A binder for this site on pyruvate phosphate dikinase (PpdK) has to cover a chemically mixed surface, where strands and loops place acidic and basic side chains among threonines, valines and leucines. The target comes from environmental samples, and the sequence may represent just one domain. The binder is a nanobody of 119 residues.

Target sequence: MVFGNMGNDSATGVVFTRNGQNGIKEIEGEYLLNAQGEDVVAGVRTGKEILMLRKDMSKSYNELSNACKKLERHFREPQDIEFTIEQGKFYLLQTRTAKMSAAALIKTSVDMVKEN

Starting design: QVQLVESGGGLVQAGGSLRLSCAASGYGFRILWNGWYRQAPGKERELVAGITVAEGLTYYADSVKGRFTISRDNAKNTVYLQMNSLKPEDTAVYYCAAIVLQGRLLQYWGQGTQVTVSS

Structure prediction before any mutation:
């Protein structure tokens, strides 16, 4: 659900198209809601698990999920993605080849051959 | 650790202007988004303006649209808030914030700078 014009329509986050530790094909990452008031009291605020974005901003989560699929298909390798959501719209800021553990690299390489 | 330092606050008469600056220092981080928040006595801190670093997309609260402008100098890692046509209701402590990537996603806050607008 997207908050209205109270400044809660925006988020900033990072995602990995596959788990970097074990290589499982699951979106992993973090995000922060830019305008969330309770967060401005503490010193350093840390990100929320990306799956919680589905509850906070379901439409934007769907756009993110679709972007992850497109980028993996295009680059034919897992991607690390930086994004923002502004006024309910998803923006890709940057993408790059994901850093993965040795185990994750092996699993991902095998899996992606099978997927093609 | 990232450190954010605000400057440029002060006392100004209604209709006047102020320019706030927020310089980021530290190591091993990359800023994804900057925001300016304000908090008046007895009120919750509110997001006033925001800007993405990569695309330069901006956000403004309705109460400040047309009067405030957020901008960045990427070379200096500094974000600015130009405040024009100031009103007494703009009186608040203004806080700079940055959402950064530093191993993980983190948000840092400045110490705040007082802006007082007299009628």
């Amino acid at each position: 659900m997207v908050f209205g014009n109270m400044g809660n329509d925006s988020a900033t986050g990072v995602v990995f198209t596959r788990n970097g530790q074990n290589g499982i094909k699951e979106i992993e990452g973090e995000y922060l809601l830019n305008a969330q008031g309770e967060d401005v009291v503490a010193g350093v605020r840390t990100g929320k698990e990306i799956l919680m974005l589905r509850k906070d901003m379901s439409k934007s989560y769907n756009e993110l999920s679709n972007a992850c699929k497109k980028l993996e298909r295009h680059f034919r390798e897992p991607q690390d993605i930086e994004f923002t959501i502004e006024q309910g719209k998803f923006y890709l800021l940057q993408t790059r080849t994901a850093k993965m553990s040795a185990a994750a690299l092996i699993k991902t390489s095998v899996d992606m051959v099978k997927e093609n | 650790q990232v450190q954010l330092v605000e400057s440029g606050g002060g006392l100004v008469q209604a209709g006047g202007s102020l320019r706030l600056s927020c310089a980021a220092s530290g190591y091993g981080f990359r800023i994804l988004w900057n925001g300016w928040y304000r908090q008046a006595p007895g009120k919750e801190r509110e997001l006033v303006a925001g800007i993405t670093v990569a695309e330069g997309l901006t956000y403004y609260a309705d109460s400040v649209k047309g009067r405030f402008t957020i901008s960045r100098d990427n070379a200096k890692n500094t974000v600015y808030l130009q405040m024009n046509s100031l009103k007494p209701e703009d009186t608040a402590v203004y806080y700079c914030a940055a959402i950064v990537l530093q191993g993980r996603l983190l948000q840092y806050w400045g110490q705040g700078t007082q802006v007082t607008v007299s009628s």

Every structure and every effect on binding described here is a computational prediction, not a measurement. Numbering runs sequentially along each chain and follows no antibody scheme. Each mutant is made from the working design, the best one so far, and compared with it.

The first mutant changes R to Y at position 30, in CDR1. The arginine forms a salt bridge with target E82 and a hydrogen bond to target Q94, close to the like charge of target R96. In silico, affinity declines relative to the starting design. The tyrosine cannot be placed reliably, but loss of the charge pair is a plausible cost.

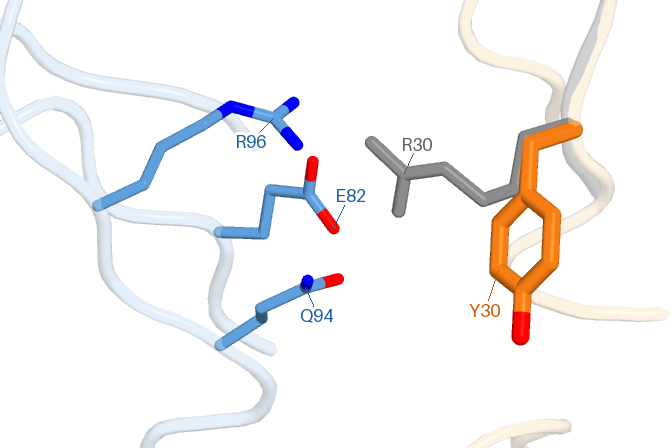
R to Y at position 30, overlaid on the earlier pose near target E82, Q94 and R96, with the old side chain gray, the new one orange and target residues blue. Throughout, dashed lines are the polar contacts of just the one model drawn; only those that persist from model to model count as bonds in the text.

In CDR3, I to E at position 99 replaces a side chain that rests against target T12 and L32. The calculations indicate that this disfavors complex formation. The glutamate's position is uncertain; presumably a carboxylate is costly to strip of water beside these uncharged residues.

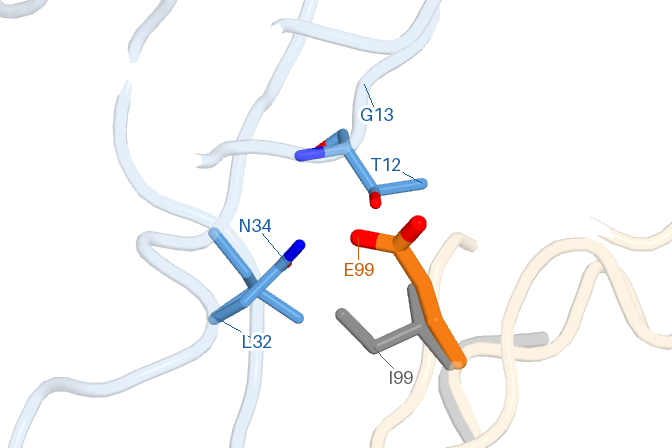
I to E at position 99, overlaid on the earlier pose near target T12, L32 and N34.

The mutation Y to F at position 59 removes the hydroxyl from a CDR2 ring that only grazes target M6, E86 and Q87. This mutant is predicted to outperform the working design and takes its place. The phenylalanine packs against target M6, E86 and Y91, and binder L47 also gains contact with M6. Without its hydroxyl, the ring seems able to settle closer.

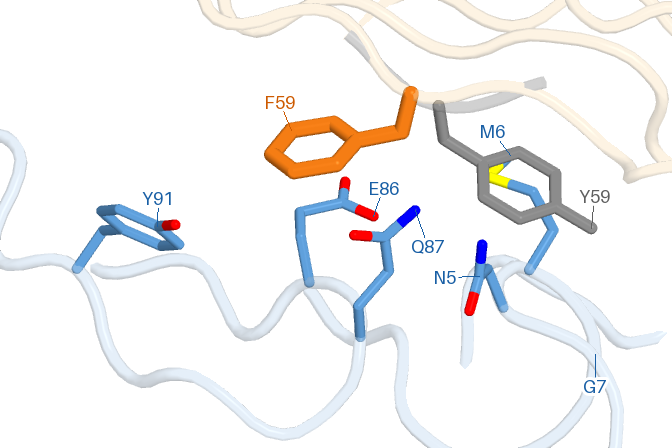
Y to F at position 59, with target M6, E86, Q87 and Y91.

L to Y at position 105 alters a CDR3 residue that lies against target E30, Y31 and L32 and makes backbone hydrogen bonds to target E30 and G47. The computed verdict is a large impairment. No dependable pose emerges, though a bulkier side chain could plausibly push this stretch of backbone away from its partners.

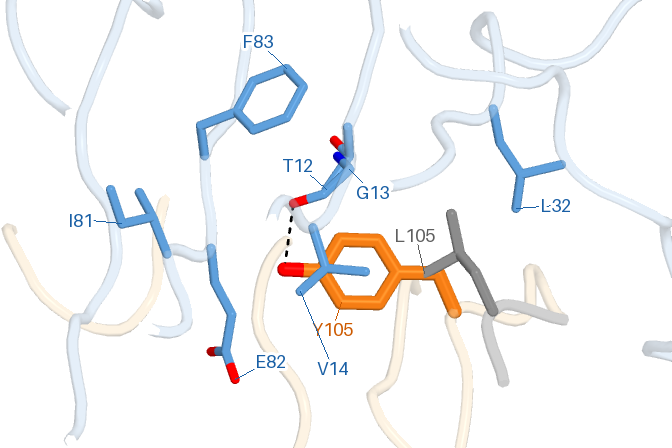
L to Y at position 105, with target T12, V14, L32 and E82.

With I to L at position 99, the CDR3 side chain touching target T12 and L32 becomes its isomer. Modelled affinity is on par with the working design, which keeps isoleucine. Leucine touches the same residues, although binder L32 loses contact with target T12. Nonpolar character appears to matter more here than where the chain branches.

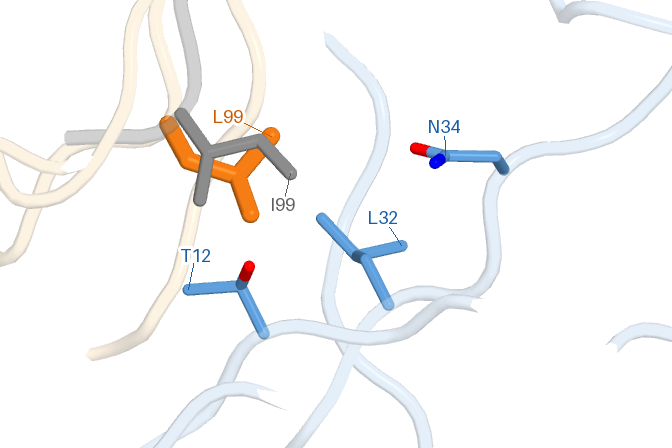
I to L at position 99, with target T12, L32 and N34.

F to R at position 59 puts a charge where the ring meets target M6, E86 and Y91. The calculations find this neutral toward complex formation, so phenylalanine stays. Arginine lies against target M6 and Q87, forms a salt bridge with D9 and hydrogen-bonds to S10. These polar contacts may simply offset the lost ring packing.

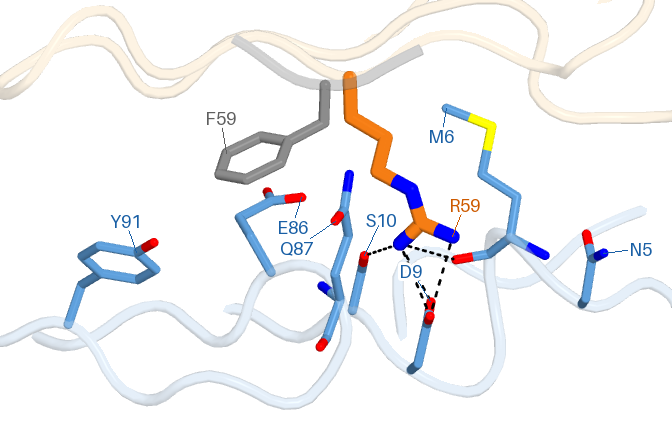
F to R at position 59, with target M6, D9, S10 and Q87.

F to M at position 59 swaps the same ring, with its contacts to target M6, E86 and Y91, for a flexible thioether. The mutant is predicted to match the working design and is not adopted. Methionine retains only the packing against target E86, which suggests that an aromatic ring is not essential here.

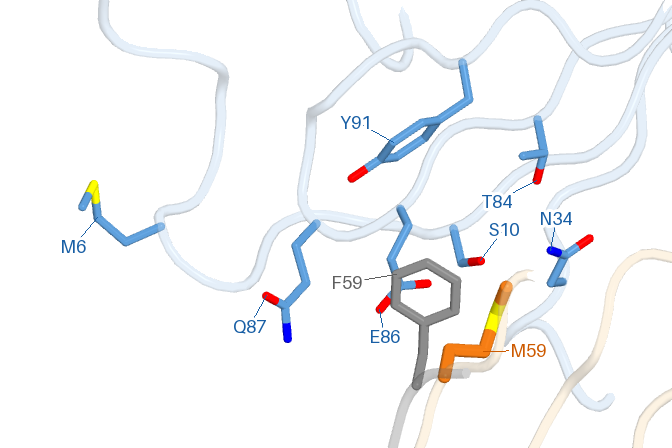
F to M at position 59, with target M6, E86 and Y91.

In CDR2, G to P at position 50 changes a residue that just brushes target M6. Binding is expected to suffer greatly. There is no reliable pose to explain why, but proline restricts the backbone and removes an amide hydrogen, so it may distort the nanobody itself.

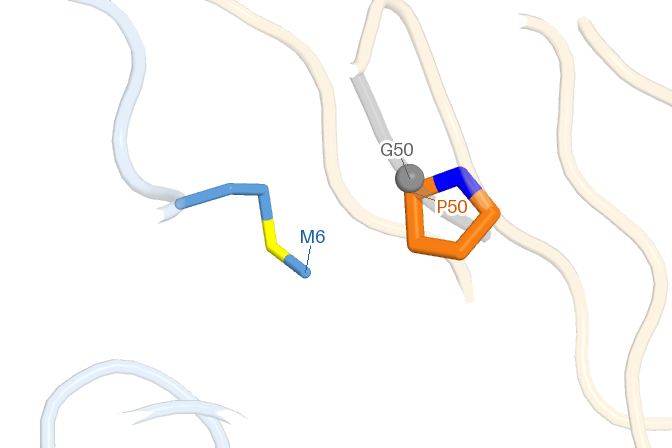
G to P at position 50, with target M6.

L to M at position 57 lengthens a CDR2 side chain that leans on target Y91. In silico, affinity is about level, and leucine is retained. Methionine still meets Y91, while binder L47 loses its contacts with target N34 and A35. Either nonpolar chain seems adequate against the tyrosine ring.

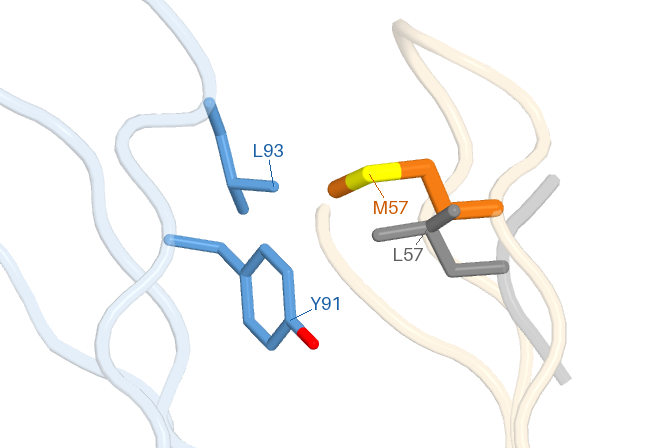
L to M at position 57, with target Y91 and L93.

In CDR1, L to Y at position 32 enlarges a side chain in contact with target T12. The calculations indicate that this strongly disfavors the complex. The new ring has no trustworthy placement; it may be too long and rigid for the space that leucine fills.

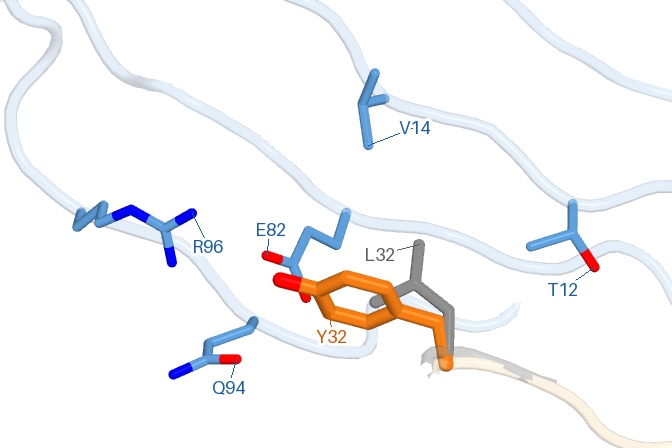
L to Y at position 32, overlaid on the earlier pose near target T12, V14 and E82.

Y to M at position 108 removes a CDR3 ring that sits against target V44. The prediction puts this mutant level with the working design, which is left unchanged. Methionine also reaches V44, while binder L47 loses contact with target M6 and A35. The valine probably needs only a nonpolar partner.

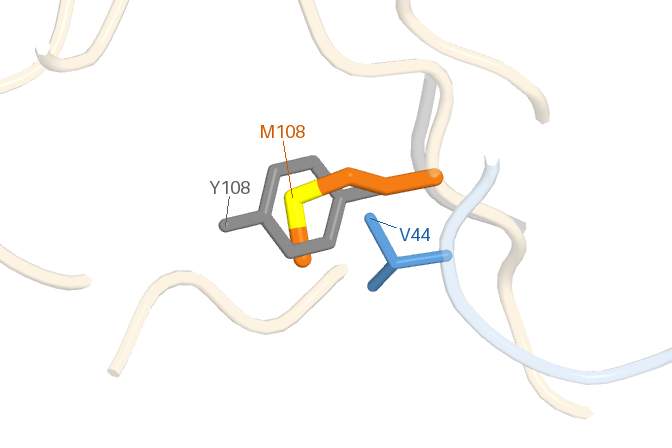
Y to M at position 108, with target V44.

L to W at position 105 introduces an indole where leucine packs against target E30, Y31 and L32 and bonds through its backbone to E30 and G47. A severe impairment is predicted. The pose is unresolved, but with tyrosine faring similarly, the likely reading is that this spot has no room for a large aromatic.

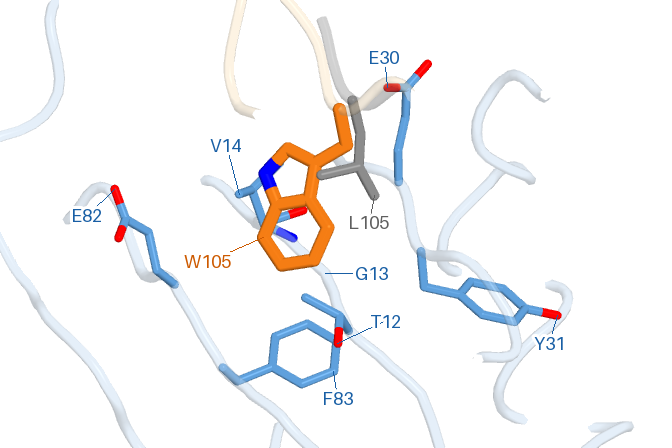
L to W at position 105, overlaid on the earlier pose near target V14, E30 and Y31.

Q to D at position 107 places an acid in CDR3, where glutamine lies along target R45 and hydrogen-bonds to it through both backbone and side chain. Computed affinity falls below that of the working design. Aspartate keeps the backbone pairing and packing, hydrogen-bonds to the backbone of target R45 and gains a salt bridge with it. Elsewhere, packing is lost between binder L47 and target N34, and between binder R104 and target E30. The new charge pair may not repay these losses and the cost of desolvation.

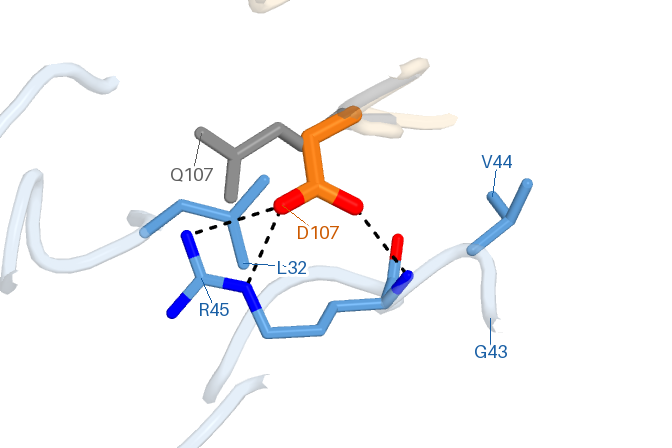
Q to D at position 107, with target G43, V44 and R45.

E to L at position 55 replaces a CDR2 acid that rests on target L93. The calculations indicate that this favors complex formation, and the mutant becomes the working design. Leucine contacts the same L93, probably a better partner for a hydrocarbon than for a carboxylate. The gain comes even though binder Y37 loses its hydrogen bond to the backbone of target N34, and binder L47 parts from target N34 and A35.

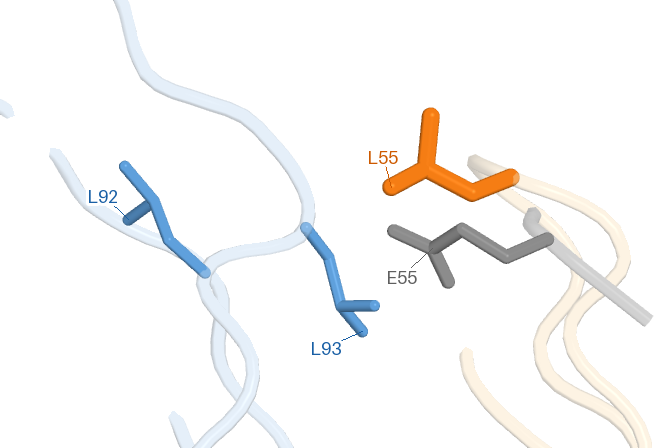
E to L at position 55, with target L92 and L93.

On this background, F to Y at position 59 restores the hydroxyl to a ring now touching target E86 and Y91. The mutant is predicted to underperform the working design by a wide margin. Tyrosine hardly reaches E86, and binder R104 loses a hydrogen bond to the backbone of target G47, although binder L101 gains contact with target V14. Again the hydroxyl seems to keep the ring from seating.

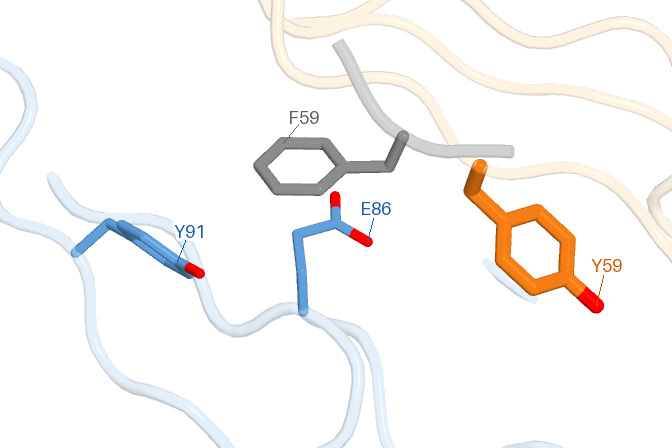
F to Y at position 59, with target E86 and Y91.

W to R at position 33 exchanges a CDR1 indole, which at this stage lies against target T12, for a cation. The computed verdict is an improvement, and the mutation is carried forward. Arginine packs against target T12 and N34, hydrogen-bonds to T84 and forms a salt bridge with E86. Its long stem probably stands in for the ring while its charged tip satisfies the polar groups nearby.

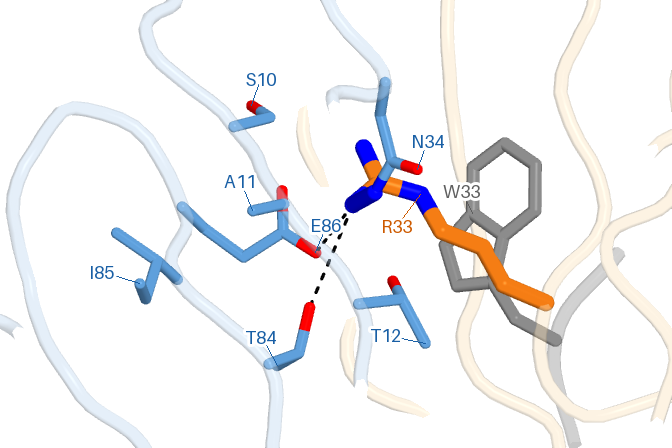
W to R at position 33, with target T12, N34, T84 and E86.

R to Y at position 30 is now made on the updated design, where R30 pairs with target E82 and remains near target R96. In silico, affinity declines. Tyrosine packs against E82 and hydrogen-bonds to target Q94, and binder W109 gains contact with target V40, but these apparently do not replace the salt bridge.

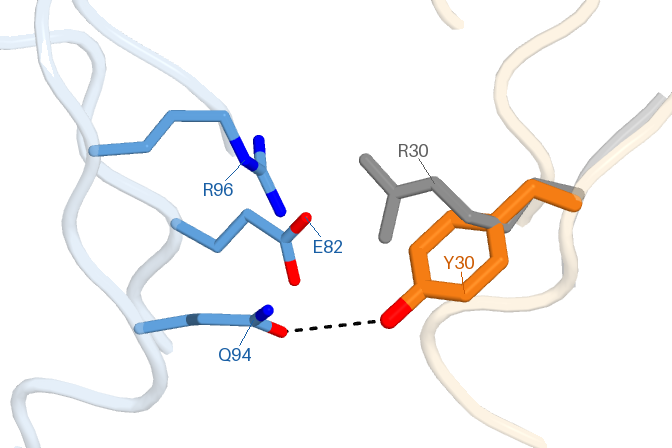
R to Y at position 30, with target E82, Q94 and R96.

V to I at position 100 adds a carbon to a CDR3 residue with no persistent contact with the target. The calculations show a neutral effect on complex formation, so valine stays. Isoleucine makes no lasting contact either, which probably explains the indifference.

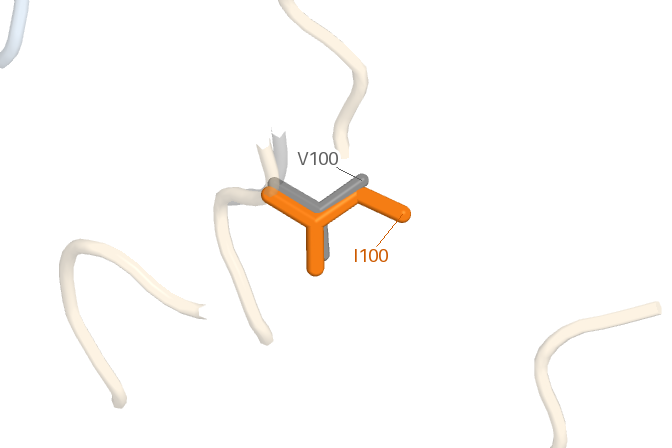
V to I at position 100, with no target residue near enough to be drawn.

The best design overall carries Y to F at position 59, E to L at position 55 and W to R at position 33. It is predicted to bind far better than the starting design, and its modelled interface is of moderate confidence.

Final design: QVQLVESGGGLVQAGGSLRLSCAASGYGFRILRNGWYRQAPGKERELVAGITVALGLTFYADSVKGRFTISRDNAKNTVYLQMNSLKPEDTAVYYCAAIVLQGRLLQYWGQGTQVTVSS

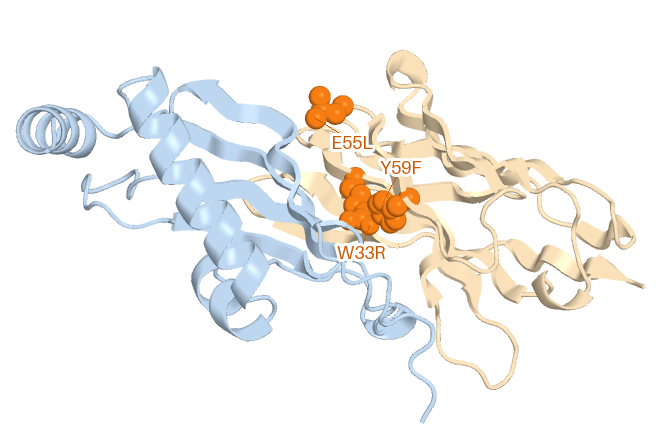
The whole final complex, with the target pale blue, the binder pale orange and the side chains that differ from the start as orange spheres.

The predictions favor a binder that meets the target's acids with arginines in CDR1, with R30 facing target E82 and R33 facing target E86 and T84. In CDR2 they favor nonpolar side chains over target Y91 and L93, namely leucine at position 55 and leucine or methionine at 57. Binder position 59 accepts phenylalanine, methionine or arginine about equally, while tyrosine does less well.

In CDR3, binder residues 104 to 108 run along target V44 to G47 and reach E30, with backbone hydrogen bonds from L105 and Q107. The models favor modest aliphatic side chains nearby: leucine at binder positions 32 and 105, and isoleucine or leucine at 99. Position 108 tolerates methionine, and position 100 isoleucine. The changes they disfavor are large aromatics at 32 or 105, proline at 50, tyrosine at 30, and acids at 55, 99 or 107, even where an acid gains a salt bridge.